A tyrosine on one strand of this archaeal OB domain-containing protein sits at the heart of the site, between a turn led by an asparagine and a patch of phenylalanines. The binder is a 122-residue nanobody, and both chains are numbered sequentially, with no antibody numbering scheme. All structures are models, and the effect of each mutation on binding is calculated rather than measured.

Target: MRWEDNIPVINWRDAHKYYNQYVIVEGTIVDTFNSGNVCFLNFHTDYQYFTAVIFACDFPGFLMSPEVFYCGKKVYIIGIIKEYNGSPEIIVKTPQQIRVIRKGGWLYRLQ

Starting nanobody: QVQLQESGGGLVQAGGSLRLSCAVSGSNFFIDDFGWYRQAPGKQREFVASIRFFGGTNYRDSVKGRFTISRDNAKNTVYLQMNSLKPEDTAVYYCNAAVYSPSSSDGRDDYWGQGTQVTVSS

Predicted complex (target, then binder):
């Protein structure tokens, strides 16, 4: 998946200002949860803030458990910001929507 | 068939309190998230509060500090404690239950109650 140069890059704290917009969200994933049916990659422990959501139908596209792999990582997440239950989210369908930021600015993809 | 039944609505004076309940029946599956929404006449339905299975909560700004959402997982029931009620809180309140499922094309199935009227007199 190629990311276009003109897509806005926003901080995760500002995601609620970008409902229904195609953006790149930057932040560190500080907490994760996987029930077996849904995986949340959270940028804050407070539910009101932005989360990346992976549904179980899309788990097979990820090489390893996303809640384990992404926890503690600084990332870019690309997608449309949706409002659900009062909170901003991006539904992540493929690992190509997440780019891990490493020391020195290198990007890492799960697959 | 999954059914959501709201209760606890009614007429109350401004400054008063009400406690809404919503019980899920007709299924033995696990409810992932609960939500409360409301709709006043002539207005769009709006988000009020939500709670995840493990207790994470979210609130509309205008109700923070006055309303408290909670859940009893053993009873498949969600509650909304509404304190310091104002006339602008007058609406039909709807319960939402979300089930995350690998069989859903969107991964998320939403169920809705029929609503309970809350009327706050000045």
């Amino acid at each position: 998946m190629r990311w276009e140069d003109n897509i806005p890059v926003i901080n995760w704290r500002d995601a609620h200002k970008y409902y229904n917009q195609y953006v790149i969200v930057e932040g560190t994933i500080v907490d994760t949860f996987n029930s077996g049916n849904v995986c949340f990659l959270n940028f804050h422990t407070d539910y009101q803030y932005f989360t990346a959501v992976i549904f179980a139908c899309d788990f097979p596209g990820f090489l390893m458990s996303p809640e384990v792999f992404y926890c503690g990582k600084k990332v870019y997440i690309i997608g449309i910001i949706k409002e659900y239950n009062g909170s901003p989210e991006i539904i992540v369908k493929t690992p190509q929507q997440i780019r891990v930021i490493r020391k020195g600015g290198w990007l890492y993809r799960l697959q | 068939q999954v059914q959501l039944q709201e209760s606890g609505g009614g007429l109350v004076q401004a400054g008063g309190s009400l406690r809404l309940s919503c019980a899920v029946s007709g299924s033995n599956f696990f409810i992932d998230d609960f939500g409360w929404y409301r709709q006043a006449p002539g207005k769009q339905r709006e988000f009020v509060a939500s709670i995840r299975f493990f207790g994470g909560t979210n609130y509309r700004d205008s109700v923070k500090g006055r309303f408290t959402i909670s859940r009893d997982n053993a009873k498949n029931t969600v509650y909304l404690q509404m304190n310091s009620l104002k006339p602008e809180d007058t609406a039909v309140y709807y319960c939402n239950a979300a089930v995350y499922s690998p069989s859903s094309s969107d991964g998320r199935d939403d169920y809705w109650g029929q609503g309970t009227q809350v009327t706050v007199s000045s």

That tyrosine is the target's Y84, which the nanobody's CDR3 meets through R108 and D110. The target's N85–G86 turn lies against framework residues Y37 and F47 and CDR2 residues S50 and N58. Each variant is compared with the parent, meaning the best design so far.

## Variant 1: R52T

R52T underperforms badly in silico. In the parent, this CDR2 arginine lies against the target's F40 and Y47, while the threonine variant has no reliable pose. A short, branched side chain probably cannot reach those rings.

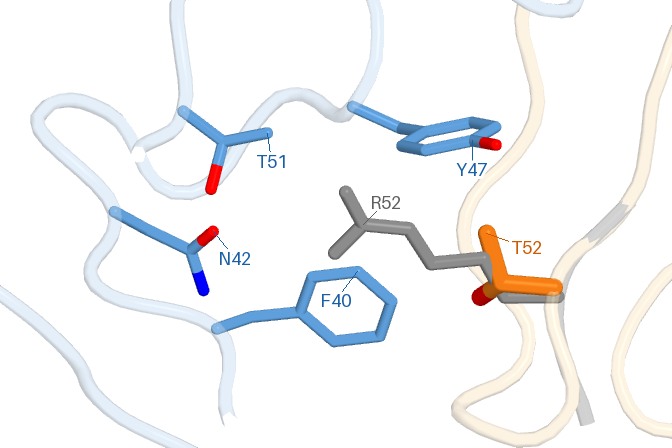
R52T laid onto the parent's pose near target F40 and Y47, with the old side chain gray, the new one orange and target residues blue. Throughout, dashed lines are the polar contacts of just the one model drawn; the text follows the consensus of the predictions, so the two can differ.

## Variant 2: R52F

The calculation strongly disfavors R52F, again finding no convincing complex. A ring might seem a natural partner for the target's F40 and Y47, but hydrophobic bulk does not replace arginine here. Both substitutions suggest a need for its length, flexibility or polar tip.

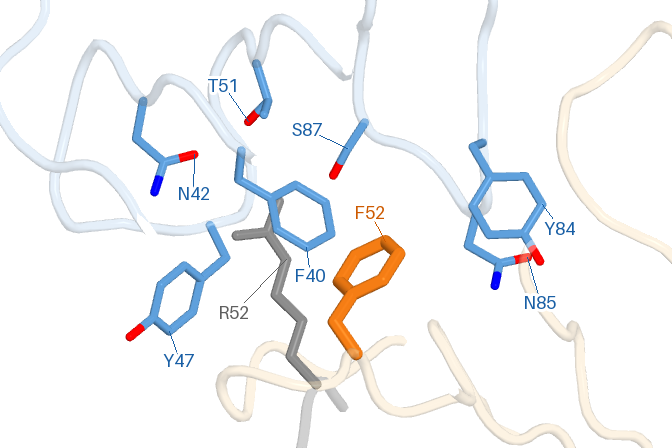
R52F near target F40, N42, Y47 and T51.

## Variant 3: D106W and R108V

Together, D106W and R108V have a large negative predicted effect. In the parent's CDR3, D106 only grazes target F55, but R108 rests on target F55 and Y84 and forms a salt bridge with E89, despite the like charge of K82 nearby. Valine cannot make that bridge, though the added tryptophan could also explain why the pose becomes uncertain.

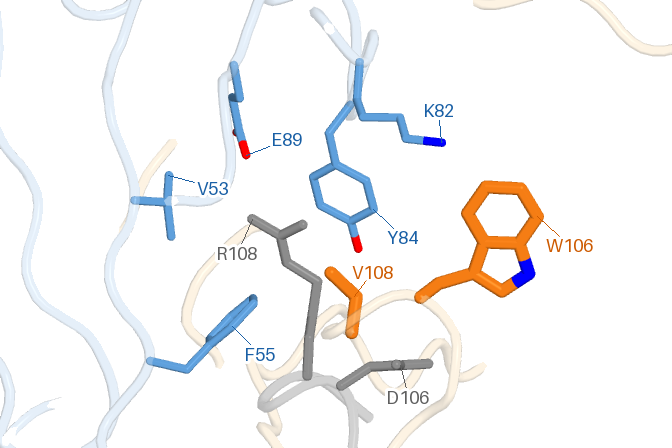
R108V and D106W near target F55, K82, Y84 and E89.

## Variant 4: S50Y

S50Y is predicted to impair binding severely. The CDR2 serine hydrogen-bonds to the backbone of target N85. Tyrosine still touches N85 but loses that bond, and the binder's N58 loses contact with target Y47. The space beside the turn seems to suit a small hydroxyl side chain.

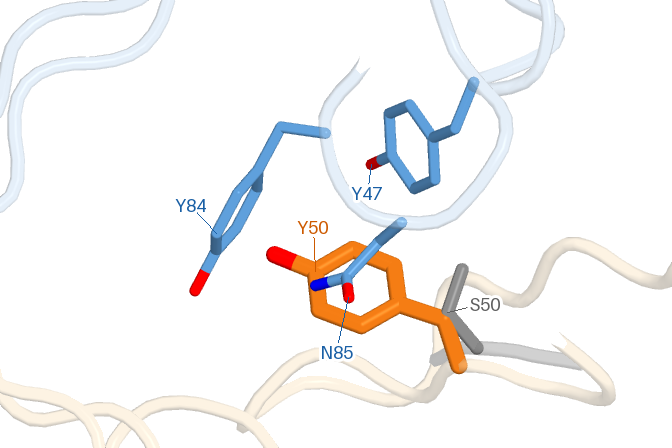
S50Y near target Y47, Y84 and N85.

## Variant 5: T57G and N58Y

The pair T57G and N58Y is heavily disfavored, and no dependable pose emerges. In CDR2, T57 hardly meets target Y47, whereas N58 lies against target Y47 and Q48 and hydrogen-bonds to S87 and the backbone of N85 and G86. Losing that network is a plausible cause, but glycine may also loosen the binder's backbone.

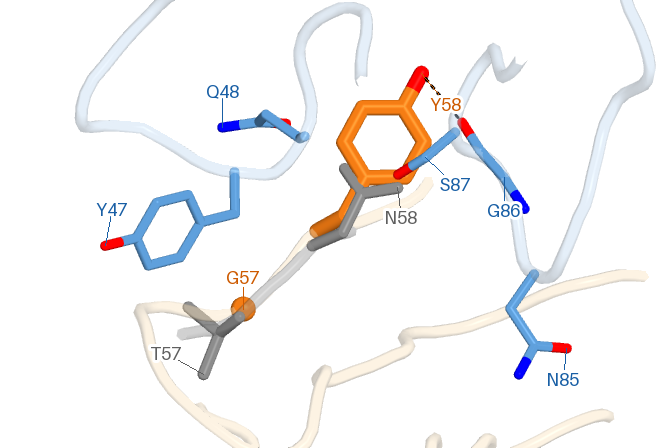
N58Y and T57G near target Y47, Q48, N85, G86 and S87.

## Variant 6: A98M

A98M outperforms the parent in silico and is carried forward. The CDR3 alanine only brushes target Y84, while methionine packs against the ring, as a flexible hydrophobic chain can. That presumably outweighs the contacts lost in CDR2, where R52 leaves target F40, F54 leaves target F33 and N58 leaves target Y47.

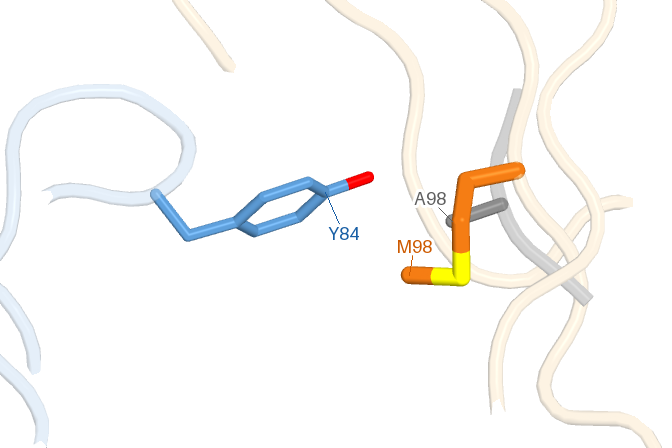
A98M beside target Y84.

## Variant 7: Y100K

For Y100K, the predicted effect is strongly negative. In the starting model, this CDR3 tyrosine covers target N37, V38, F40 and F55, and its backbone hydrogen-bonds to N37. With lysine, the complex cannot be modelled with confidence. A thin, charged chain is probably a poor substitute for a broad ring on this largely nonpolar patch.

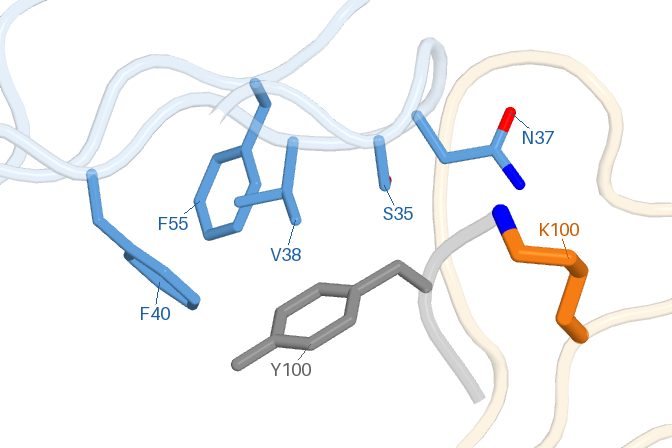
Y100K laid onto the parent's pose near target N37, V38, F40 and F55.

## Variant 8: F30A

F30A leaves predicted binding essentially unchanged, so the parent stays. Neither phenylalanine nor alanine at this CDR1 position touches the target consistently in this background, which fits the neutral result.

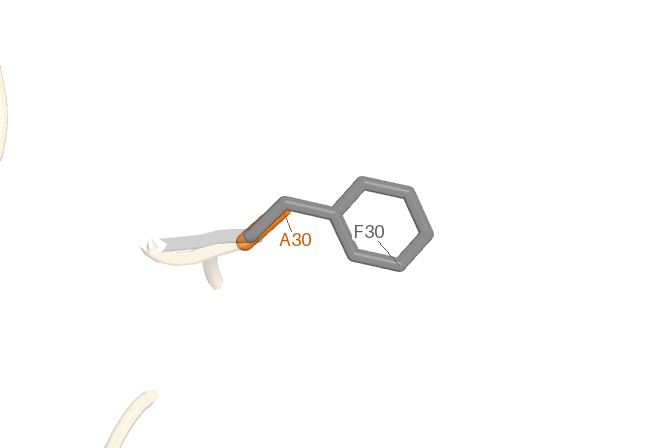
F30A, with no target residue close enough to be drawn.

## Variant 9: D32N and M98A

The combination of D32N and M98A is favored by the calculation and becomes the parent. In CDR1, D32 had no lasting contact, but N32 packs against target V38. The restored A98 now reaches target Y84 as well. Binder F53 gains contacts with target F33, N34 and S35, while R52 leaves target Y47 and Y100 leaves target F40.

Because M98A undoes the earlier mutation, this design differs from the start only by D32N, which therefore accounts for the gain over the start. A neutral amide is likely easier than a carboxylate to place against valine, and may let the neighboring loops settle closer.

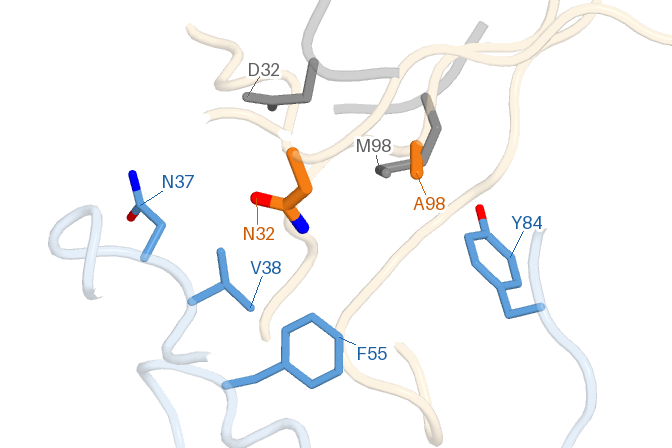
M98A and D32N near target N37, V38, F55 and Y84.

## Variant 10: G107P

G107P underperforms in silico. The CDR3 glycine just skims target F55, whereas proline packs against target F55 and C57, and the backbone of binder S105 gains a hydrogen bond to target K93. These added contacts do not explain the decline. Proline may restrict a backbone shape that the loop needs.

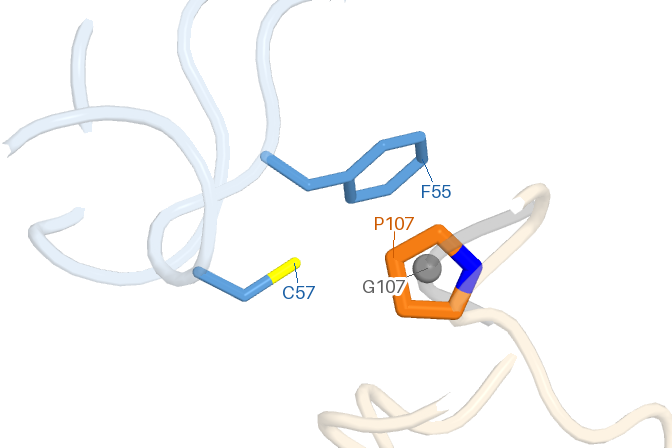
G107P beside target F55 and C57.

## Variant 11: N58H and R108S

N58H with R108S is predicted to weaken binding greatly, and the model no longer settles on a trustworthy pose. The parent's N58 hydrogen-bonds to target S87 and the N85 backbone, while R108 spans target F55, Y84 and E89. Serine has neither the reach nor the charge for that role, but with both anchors changed, their shares of the loss cannot be separated.

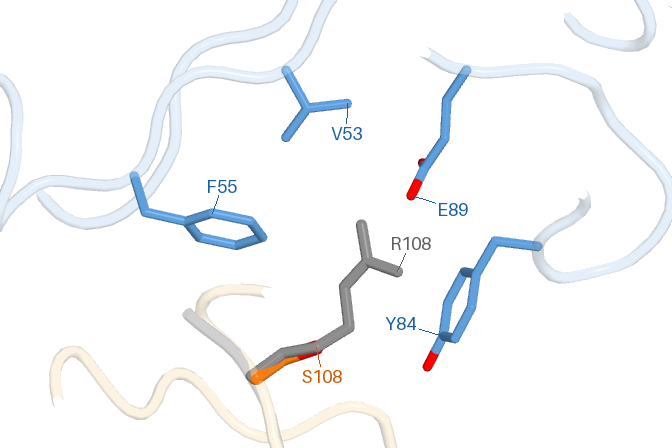
R108S laid onto the parent's pose near target F55, Y84 and E89.

## Variant 12: F54Q

The predicted effect of F54Q is negative. This CDR2 phenylalanine sits among three target rings, F33, F40 and Y47, and glutamine keeps only F33. Binder F53 also loses target N34. R52 picks up target Y47 and N58 picks up target G86, but these apparently do not make up for the aromatic packing.

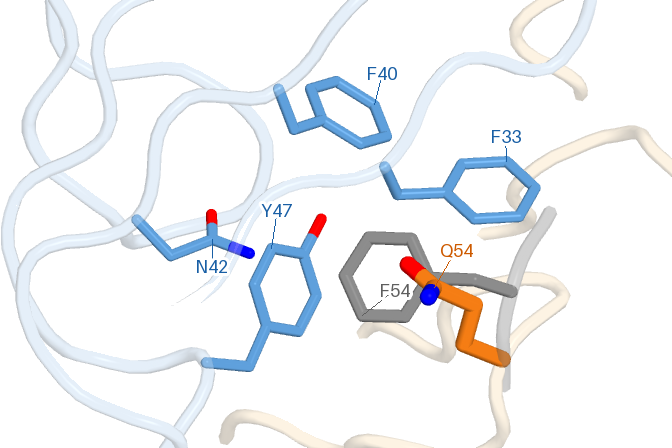
F54Q near target F33, F40 and Y47.

## Variant 13: R108H

R108H falls far below the parent in silico, with no credible pose. This time the CDR3 arginine is changed alone, so the loss belongs to that position. Histidine is shorter and mostly neutral, and probably cannot both lie across target F55 and Y84 and pair with E89.

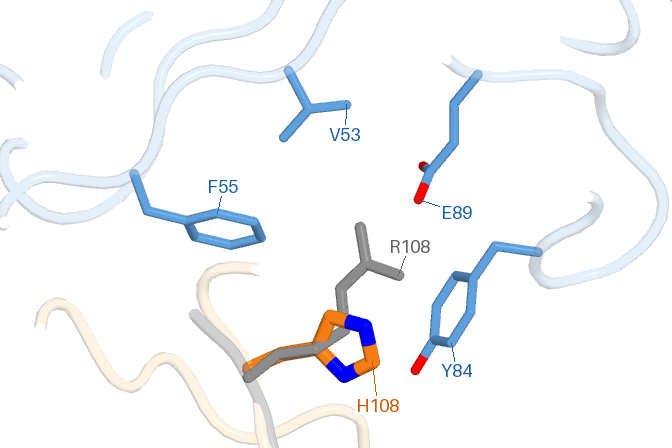
R108H laid onto the parent's pose near target F55, Y84 and E89.

## Variant 14: D106N and G107L

The calculation disfavors D106N plus G107L by a wide margin. In this parent, D106 forms a salt bridge with target K82 and touches I91, while N106 makes no persistent contact. L107, like proline before it, reaches target F55 and C57. Binder N32 gains target F40 and R52 gains target Y47, but F53 pulls away from target F33, N34 and S35. The lost charge, the added bulk or both could be responsible.

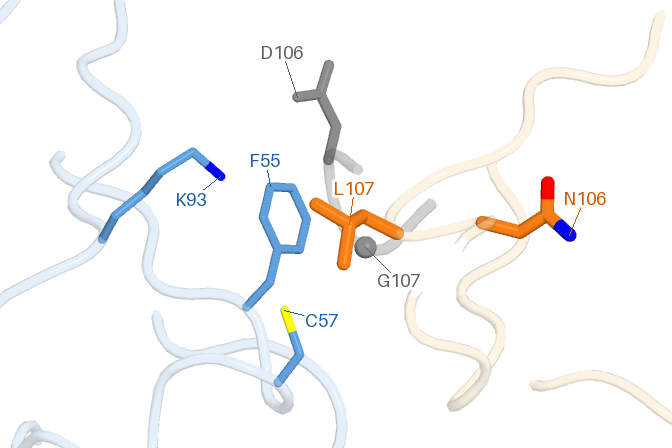
D106N and G107L, with the parent laid onto the new pose, near target F55, C57 and K93.

## Variant 15: D33Y

D33Y is predicted to impair binding sharply. The CDR1 aspartate lies at the edge of contact with target F40, Y84 and N85, and tyrosine packs against the first two. Binder R52 gains hydrogen bonds to target N42 and T51 and contact with Y47, yet F53 loses target N34, S35 and V38. The larger ring may shift CDR2 at the expense of better packing.

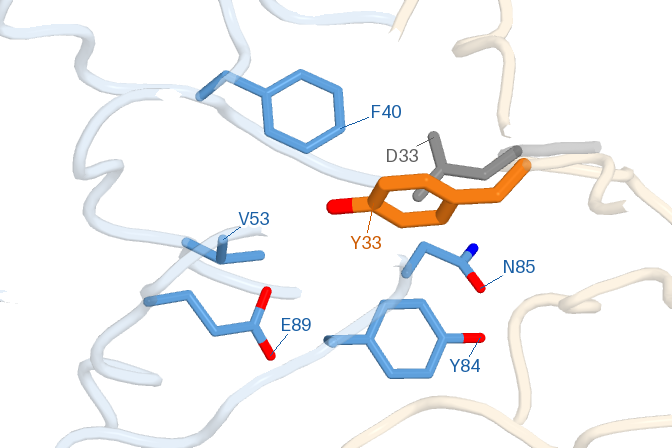
D33Y near target F40, Y84 and N85.

## Variant 16: Y100H

Y100H has a large negative predicted effect. In this parent, the CDR3 tyrosine rests on target N37, F55 and A56 and hydrogen-bonds to the C57 backbone. Histidine retains only N37. Taken with the lysine result, this suggests that the position needs a large ring, perhaps with tyrosine's hydroxyl.

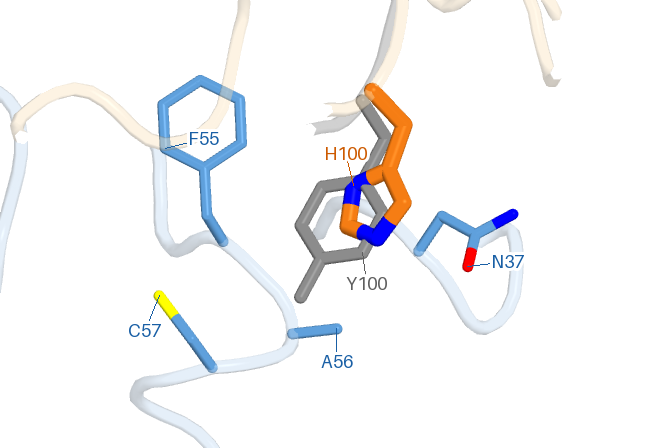
Y100H near target N37, F55, A56 and C57.

## Variant 17: N58H and A98V

Combining N58H and A98V underperforms substantially in silico. In CDR2, histidine keeps the hydrogen bond to target S87, trades the N85 backbone bond for one to the Q48 backbone, and packs against Q48, G86 and S87. In CDR3, valine touches target Y84 as alanine did. Binder N96 gains a hydrogen bond to target N85, and F53 loses target N34. The contacts offer no clear explanation for so large a drop, and neither mutation is tested alone.

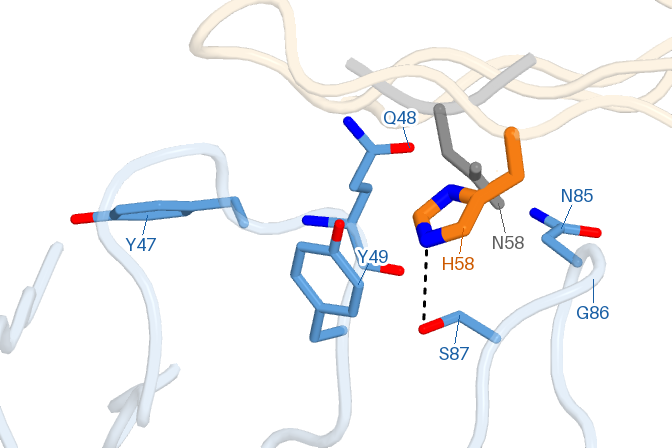
N58H near target Q48, N85, G86 and S87.

## What the target wants

The best design is variant 9, which carries only D32N and is predicted to bind far better than the start, with a confidently modelled interface.

Final nanobody: QVQLQESGGGLVQAGGSLRLSCAVSGSNFFINDFGWYRQAPGKQREFVASIRFFGGTNYRDSVKGRFTISRDNAKNTVYLQMNSLKPEDTAVYYCNAAVYSPSSSDGRDDYWGQGTQVTVSS

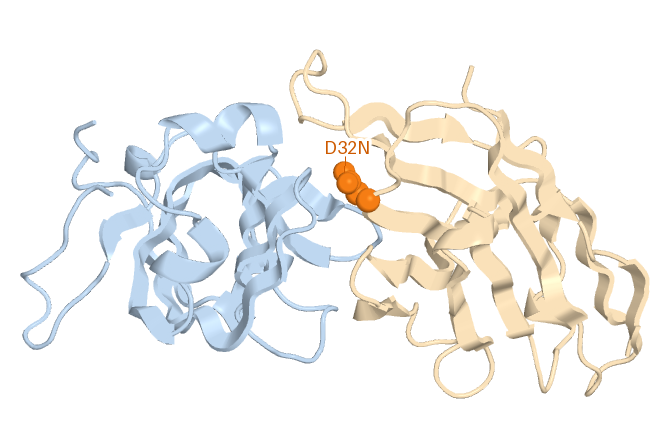
The final complex, with the target pale blue, the binder pale orange and the side chain changed by D32N as orange spheres.

The predictions favor aromatic cover for the target's exposed rings: binder F53 and F54 over F33 and F40, and binder Y100 over F55. They also favor a neutral amide at binder position 32, beside target V38, and arginine at 52, against target F40. Binder F30 touches target S35 and N37 in the final model, although it was dispensable in an earlier parent.

Around target Y84, the calculations prefer R108, which combines packing with a salt bridge to E89. Binder D110 hydrogen-bonds to Y84 and D106 pairs with target K82, though neither was changed alone. Position 98 accommodates alanine or methionine. At the target's N85–S87 turn, the preferred side chains are small and polar, S50 and probably N58, supported by the untested framework residues Y37 and F47.

The predictions argue against replacing either arginine, removing the large rings at binder positions 54 and 100, putting tyrosine at 33 or 50, or stiffening G107 with proline. Several disfavored variants gain contacts while loosening binder F53 from the target's F33–S35 stretch, so a new contact should be weighed against the packing it displaces.